# Designing a minibinder against the YqzH-like protein of Litchfieldia salsa

A lysine projecting from a helix of the target, the YqzH-like protein of Litchfieldia salsa, met both hydrophobic and acidic side chains on the sheet of a 94-residue minibinder. Elsewhere, the binder's fifth strand paired with the target's N-terminal strand. All structures and effects on binding described here came from computation, not experiment.

Target sequence, possibly one domain of the protein: MIIFENTRYNEVPTNEGVYMDEKLLHKMIQKCFLQYNHNLESVPLTKEEYLDLLVEIKQVLAINPNENLYDIINDLVYEYLTK

Starting binder, the first incumbent: SLIKNVEIISERAFRVGGRLIILLQYRINGFIVYVDAEVRDGKILLDVHIIDPKRKRAYIYEDTAKYTGASDSEIIDAIREQMLRNVEEVLARQ

Computed backbone of the complex, before any changes:
Amino acid sequence: MIIFENTRYNEVPTNEGVYMDEKLLHKMIQKCFLQYNHNLESVPLTKEEYLDLLVEIKQVLAINPNENLYDIINDLVYEYLTK
Amino acid sequence: SLIKNVEIISERAFRVGGRLIILLQYRINGFIVYVDAEVRDGKILLDVHIIDPKRKRAYIYEDTAKYTGASDSEIIDAIREQMLRNVEEVLARQ
Repeated sequence: MIIFENTRYNEVPTNEGVYMDEKLLHKMIQKCFLQYNHNLESVPLTKEEYLDLLVEIKQVLAINPNENLYDIINDLVYEYLTK
Repeated sequence: SLIKNVEIISERAFRVGGRLIILLQYRINGFIVYVDAEVRDGKILLDVHIIDPKRKRAYIYEDTAKYTGASDSEIIDAIREQMLRNVEEVLARQ
């Protein structure tokens, strides 16, 4: 039996059509890179590269907030890795 | 149960570097629900983000668990069940 304990709970306002929790996005981005065997802890993005990626993710999500976020991030990570 | 509709948008799980990584996305009663979990050494770190687009609010749960002797599918099922409990709690507060 696996029993969960809540360690933190927050309520935050959202922007119209865009959910902007950067902590969640950061975790998702790291995990998408890791799925391609690219460890951002070892070979980090530059600050500019990371911010550009966040802007692109937020732009796509703002157009379609029901879009599969992991597909959005995966496609952008793949583009980064293959350019 | 206050949950009336569950739509699966994405369910992904993979192992890398001694971790089981679980990334789920659902639409539940019009809410957008993101699940980000990491499992390592018998510990589960679970983030559940529940977005209500009509009220323009997000409800964020950080949950943890410890376990012994569970398969990947049992862990993923437990994560889904906890996510549903978090959503029930949000709905009950409305």

Each trial was compared with the incumbent, the best design so far, and replacements were carried forward only where stated. Residues belong to the binder unless labelled as the target's.

## The paired strands and the target's N-terminus

Trial 1 combined R19→I and R57→K. R19 had grazed target L34, and R57 had formed a salt bridge with target E11. Predicted binding was flat. I19 made no lasting contact, while K57 kept the bridge, suggesting that either positive side chain could serve.

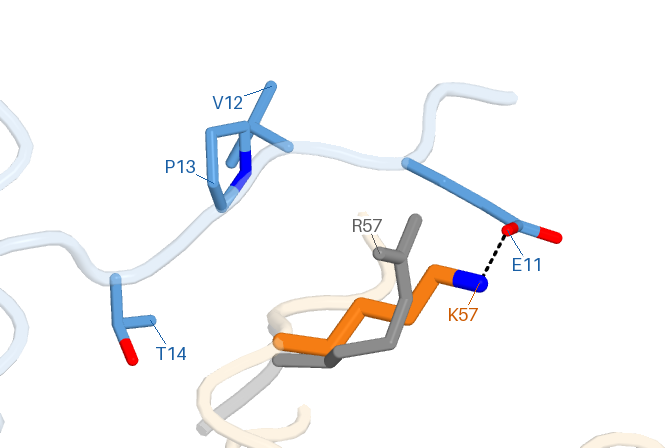
R57→K beside target E11, with the old side chain gray, the new one orange and target residues blue. Only one of the repeated predictions is pictured each time, with dashes for its possible hydrogen bonds; some don't hold up in repeat predictions, and the text doesn't count them.

Trial 2 paired D63→E with A70→G. D63 had touched target F4 and hydrogen-bonded to target N6; loop residue A70 had brushed target I2. The changes seemed to do nothing in the model. The longer E63 preserved the aspartate's contacts, and G70 probably had little to lose.

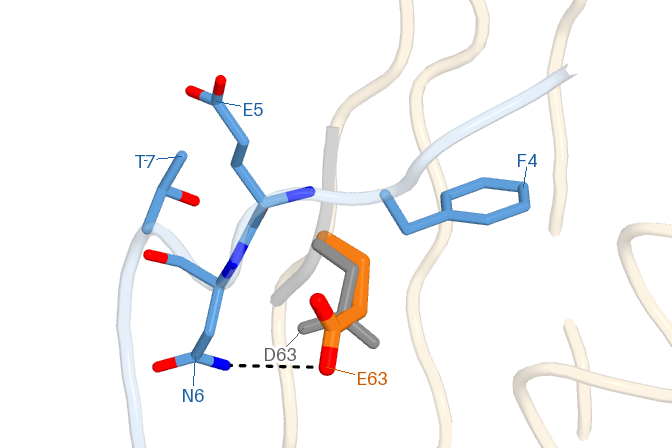
D63→E near target F4 and N6.

Trial 3 made I44→N in strand 4, where isoleucine had rested against target I2 and F4. The modelled grip was no tighter or looser. Asparagine lost those contacts, but new backbone bonds from K66 and T68 to the target's N-terminus may have compensated.

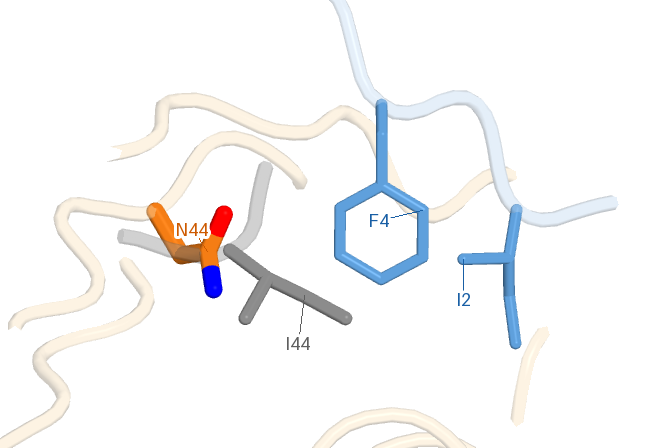
I44→N with target I2 and F4.

Trial 4 evaluated L46→I, at another contact with target F4. The variant was predicted to bind about as tightly as the incumbent. Isoleucine still met the ring, apparently an adequate hydrophobic substitute.

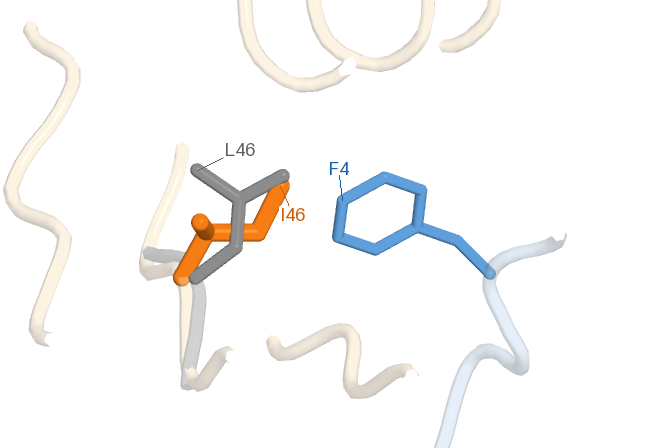
L46→I beside target F4.

Trial 5 combined A58→D and Y59→E in strand 5. A58 had touched target Y19 and paired with the backbone of target V12; Y59 had lain against target Y9 and E11. Predicted binding was down. The pairing survived and E59 hydrogen-bonded to target Y9, but D58 sat near target D21 and E59 near target E11. Repulsion between like charges was plausible at either position.

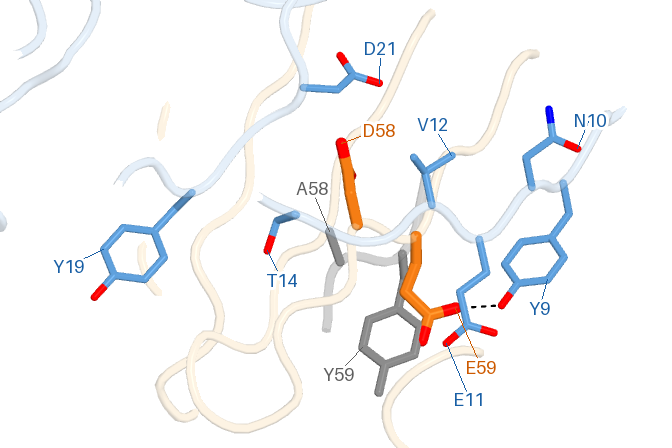
A58→D and Y59→E among target Y9, E11, Y19 and D21.

Trial 6 made R40→G and Q82→K. R40 had no lasting target partner, while Q82, on the binder's helix, had touched target F4. The changes seemed to leave computed binding alone. G40 stayed unengaged and K82 still reached the ring, probably through the hydrocarbon stem that lysine shares with glutamine.

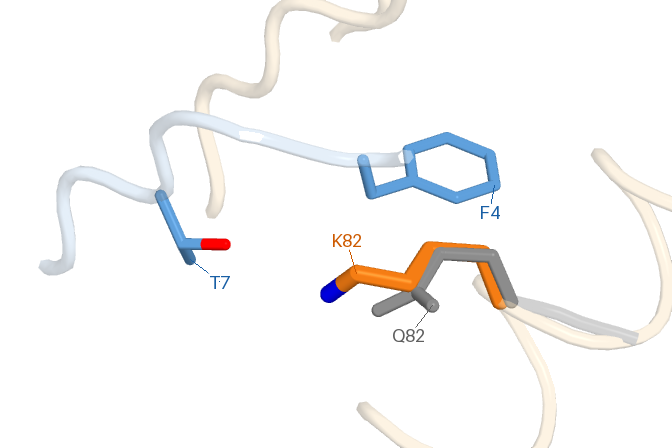
Q82→K with target F4 and T7.

## The sheet face and its fifth strand

Trial 7 paired D36→R with K56→A. D36, in strand 3, had formed a salt bridge with the helical lysine, target K31; K56 had hydrogen-bonded to target T14. The modelled grip was far looser. R36 instead met target Q35 and Y70, and I21 lost contact with target K31, while A56 kept its backbone pairing. Reversing the charge beside the lysine was the likelier cause, although neither replacement was tested alone.

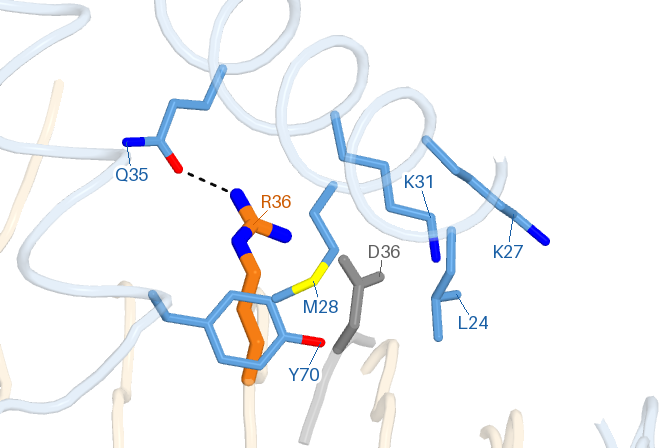
D36→R among target K27, K31, Q35 and Y70.

Trial 8 evaluated I21→F and Y59→L. I21, in strand 2, had leaned on target K31, and Y59 on target Y9 and E11. Expected binding roughly matched the incumbent's. Both positions kept their partners and F21 also reached target L34, so extra hydrophobic bulk apparently added little.

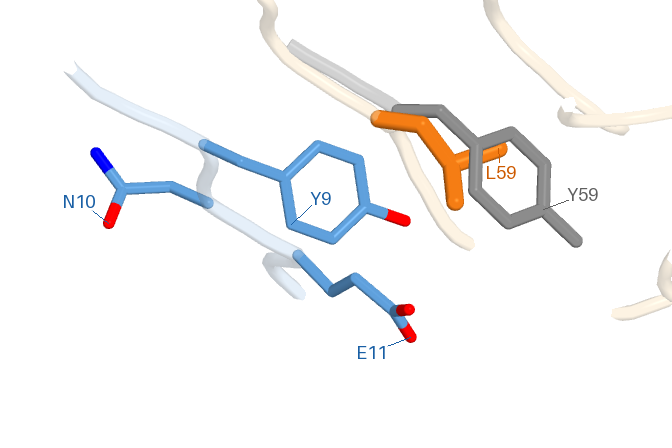
Y59→L beside target Y9 and E11.

Trial 9 made Y59→W, again at the contact with target Y9 and E11. The computed call was flat. Tryptophan retained both neighbours, though R93 no longer rested against target Y9. Position 59 appeared to accept varied large, uncharged side chains.

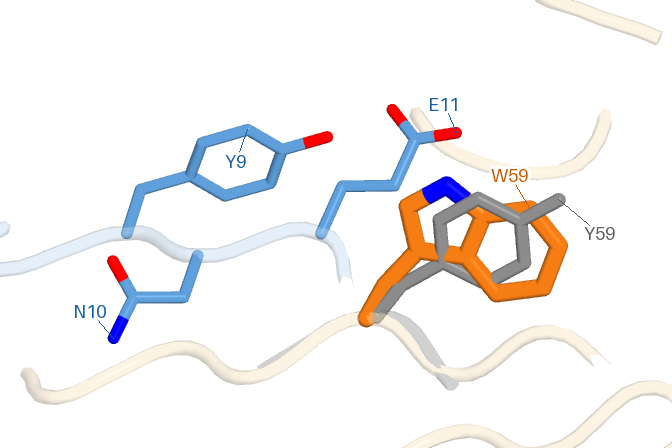
Y59→W beside target Y9 and E11.

Trial 10 combined D63→I and T64→Y. D63 had contacted target F4 and N6; T64 had touched target T7 and paired with target E5. The changes seemed to make no difference to predicted binding. I63 stayed in contact without its hydrogen bond, and Y64 kept only the backbone pairing, which perhaps mattered more than these side chains.

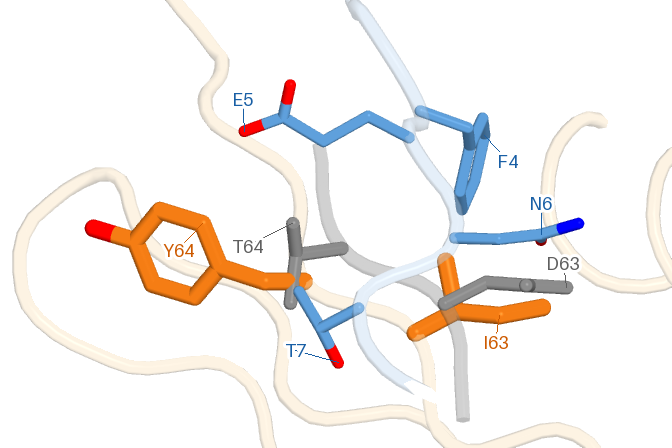
D63→I and T64→Y along target F4 through T7.

Trial 11 made F14→Y in strand 1, where phenylalanine had rested on target Q35. The modelled grip was essentially unchanged. Tyrosine held that contact and hydrogen-bonded to the backbone of target K31, possibly only repaying the cost of taking its hydroxyl out of water.

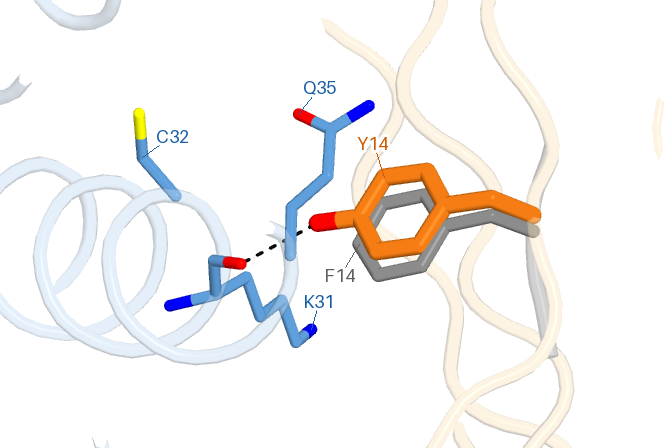
F14→Y near target K31 and Q35.

Trial 12 evaluated I21→Q, where isoleucine had made a nonpolar contact with target K31. The variant was predicted to bind more tightly and became the incumbent. Glutamine still lay against the lysine and added a hydrogen bond to it, while F14 also gained contact with it. Unlike isoleucine or phenylalanine, glutamine could engage both the lysine's stem and its charged tip, which may explain the gain.

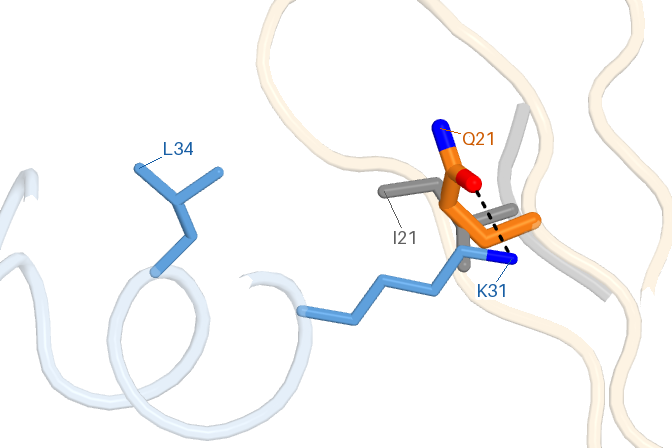
I21→Q with target K31 and L34.

## The interface rim and the target's C-terminal region

Trial 13 made E74→H on the binder's helix, where glutamate had only skimmed target I2. Predicted binding stayed flat. Histidine settled against that isoleucine, but the contact was probably too peripheral to matter.

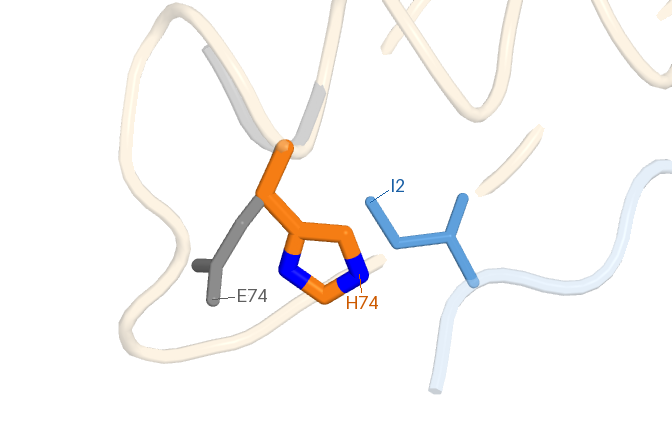
E74→H beside target I2.

Trial 14 paired R12→N with R27→M. R12 had touched target Y70 and formed a salt bridge with target D71; R27 had hydrogen-bonded to target N66. The changes seemed to help computed binding, and both joined Q21 in the incumbent. N12 stayed against target Y70 and M27 lay against target N66, with the bridge and hydrogen bond gone. These contacts did not readily explain the gain, and neither replacement could be credited alone.

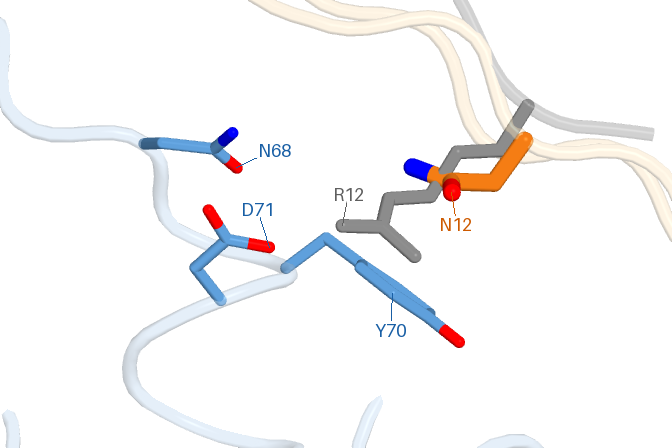
R12→N near target N68, Y70 and D71.

Trial 15 combined Q25→D and A37→V. Q25, in strand 2, had hydrogen-bonded to the backbone of target E67 and L69; A37 had made a backbone hydrogen bond to target K31. The modelled grip was much looser. D25 bonded to target N68 instead, V37 disengaged, and strand 1 lost contacts with target N68 and Y70. Aspartate, shorter and lacking a donor group, probably could not stand in for glutamine, though the bulkier valine may also have contributed.

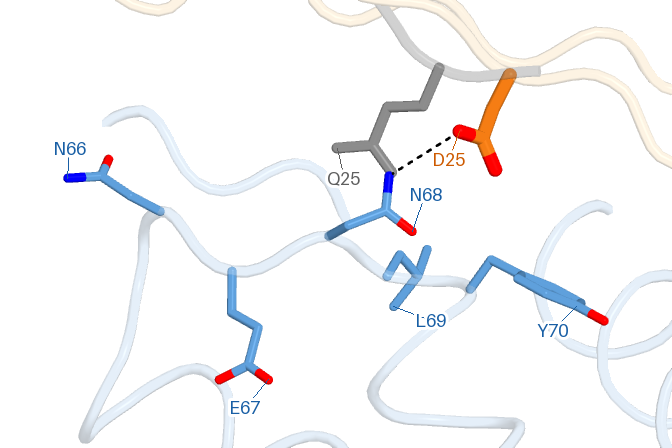
Q25→D beside target E67, N68 and L69.

## The outer strands and a binder loop

Trial 16 evaluated F14→S and E62→R. F14 had touched target K31 and Q35; E62 had made backbone hydrogen bonds with target N6, T7 and R8 and lain alongside that arginine. The variant was predicted to bind far more loosely than the incumbent. S14 hydrogen-bonded to target Q35 but left target K31, which also lost its bond to Q21. R62 kept only the bond to target N6. Loss of the aromatic ring, repulsion from target R8, or both could have been responsible.

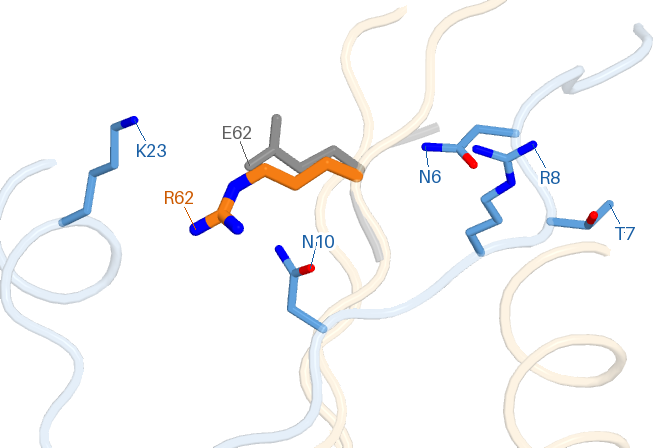
E62→R among target N6, T7, R8 and K23.

Trial 17 made N29→D, at a loop position with no persistent target contact. The call for predicted binding was flat. Aspartate also stayed clear, presumably too distant for its charge to matter.

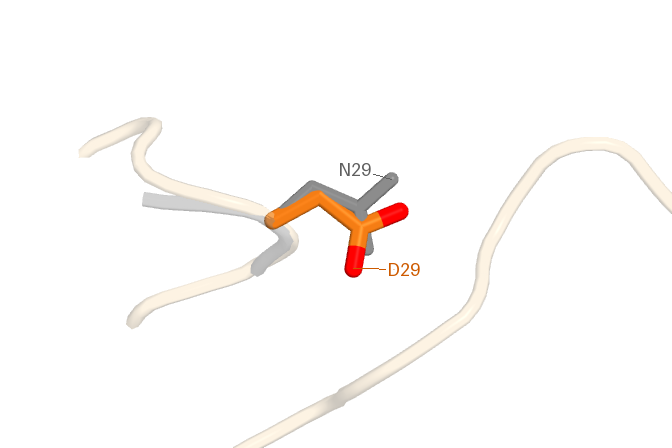
N29→D, with no target residue near enough to draw.

Trial 18 made E62→Q, where glutamate had lain beside target R8 in the strand pairing. The change seemed to do nothing to modelled binding. Glutamine preserved that contact and the backbone bonds, suggesting that a negative charge was dispensable here, even if a positive one might be disruptive.

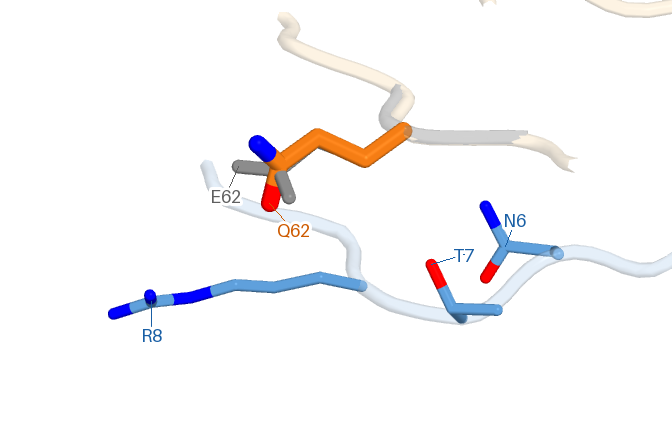
E62→Q beside target N6, T7 and R8.

## The whole interface

The best design, from trial 14, carried R12→N, I21→Q and R27→M. It was predicted to bind far better than the starting binder, and its interface was modelled with confidence.

Final binder: SLIKNVEIISENAFRVGGRLQILLQYMINGFIVYVDAEVRDGKILLDVHIIDPKRKRAYIYEDTAKYTGASDSEIIDAIREQMLRNVEEVLARQ

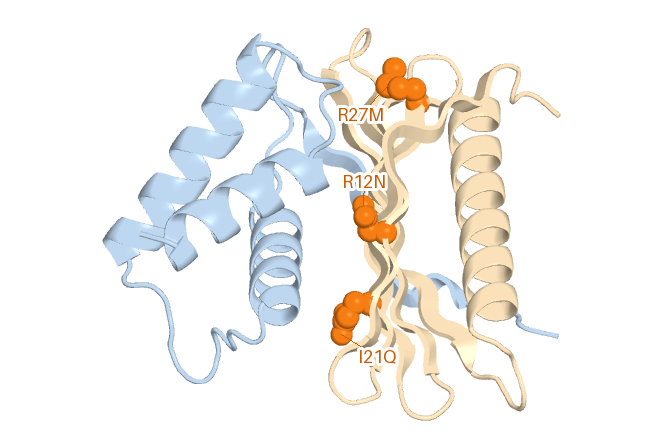
The final complex, with the target pale blue, the binder pale orange and side chains that differ from the start as orange spheres.

The predictions favored surrounding target K31 with complementary groups: a hydrogen-bonding glutamine at binder position 21 and, on less direct evidence, an acid at 36 and an aromatic ring at 14. Facing target N66 through Y70, they favored N12 and M27 together over the original arginines, with Q25 reaching the target backbone. A small alanine at 37 appeared worth keeping too.

Strand 5 supplied backbone pairing and tolerated varied side chains: arginine or lysine at 57, a large uncharged residue at 59, and glutamate or glutamine at 62. Replacements around target I2 and F4 changed little. The predictions disfavored designs with acids at 58 and 59, arginine at 36 or 62, or shortened side chains at 14 or 25, although each of these warnings came from a paired replacement.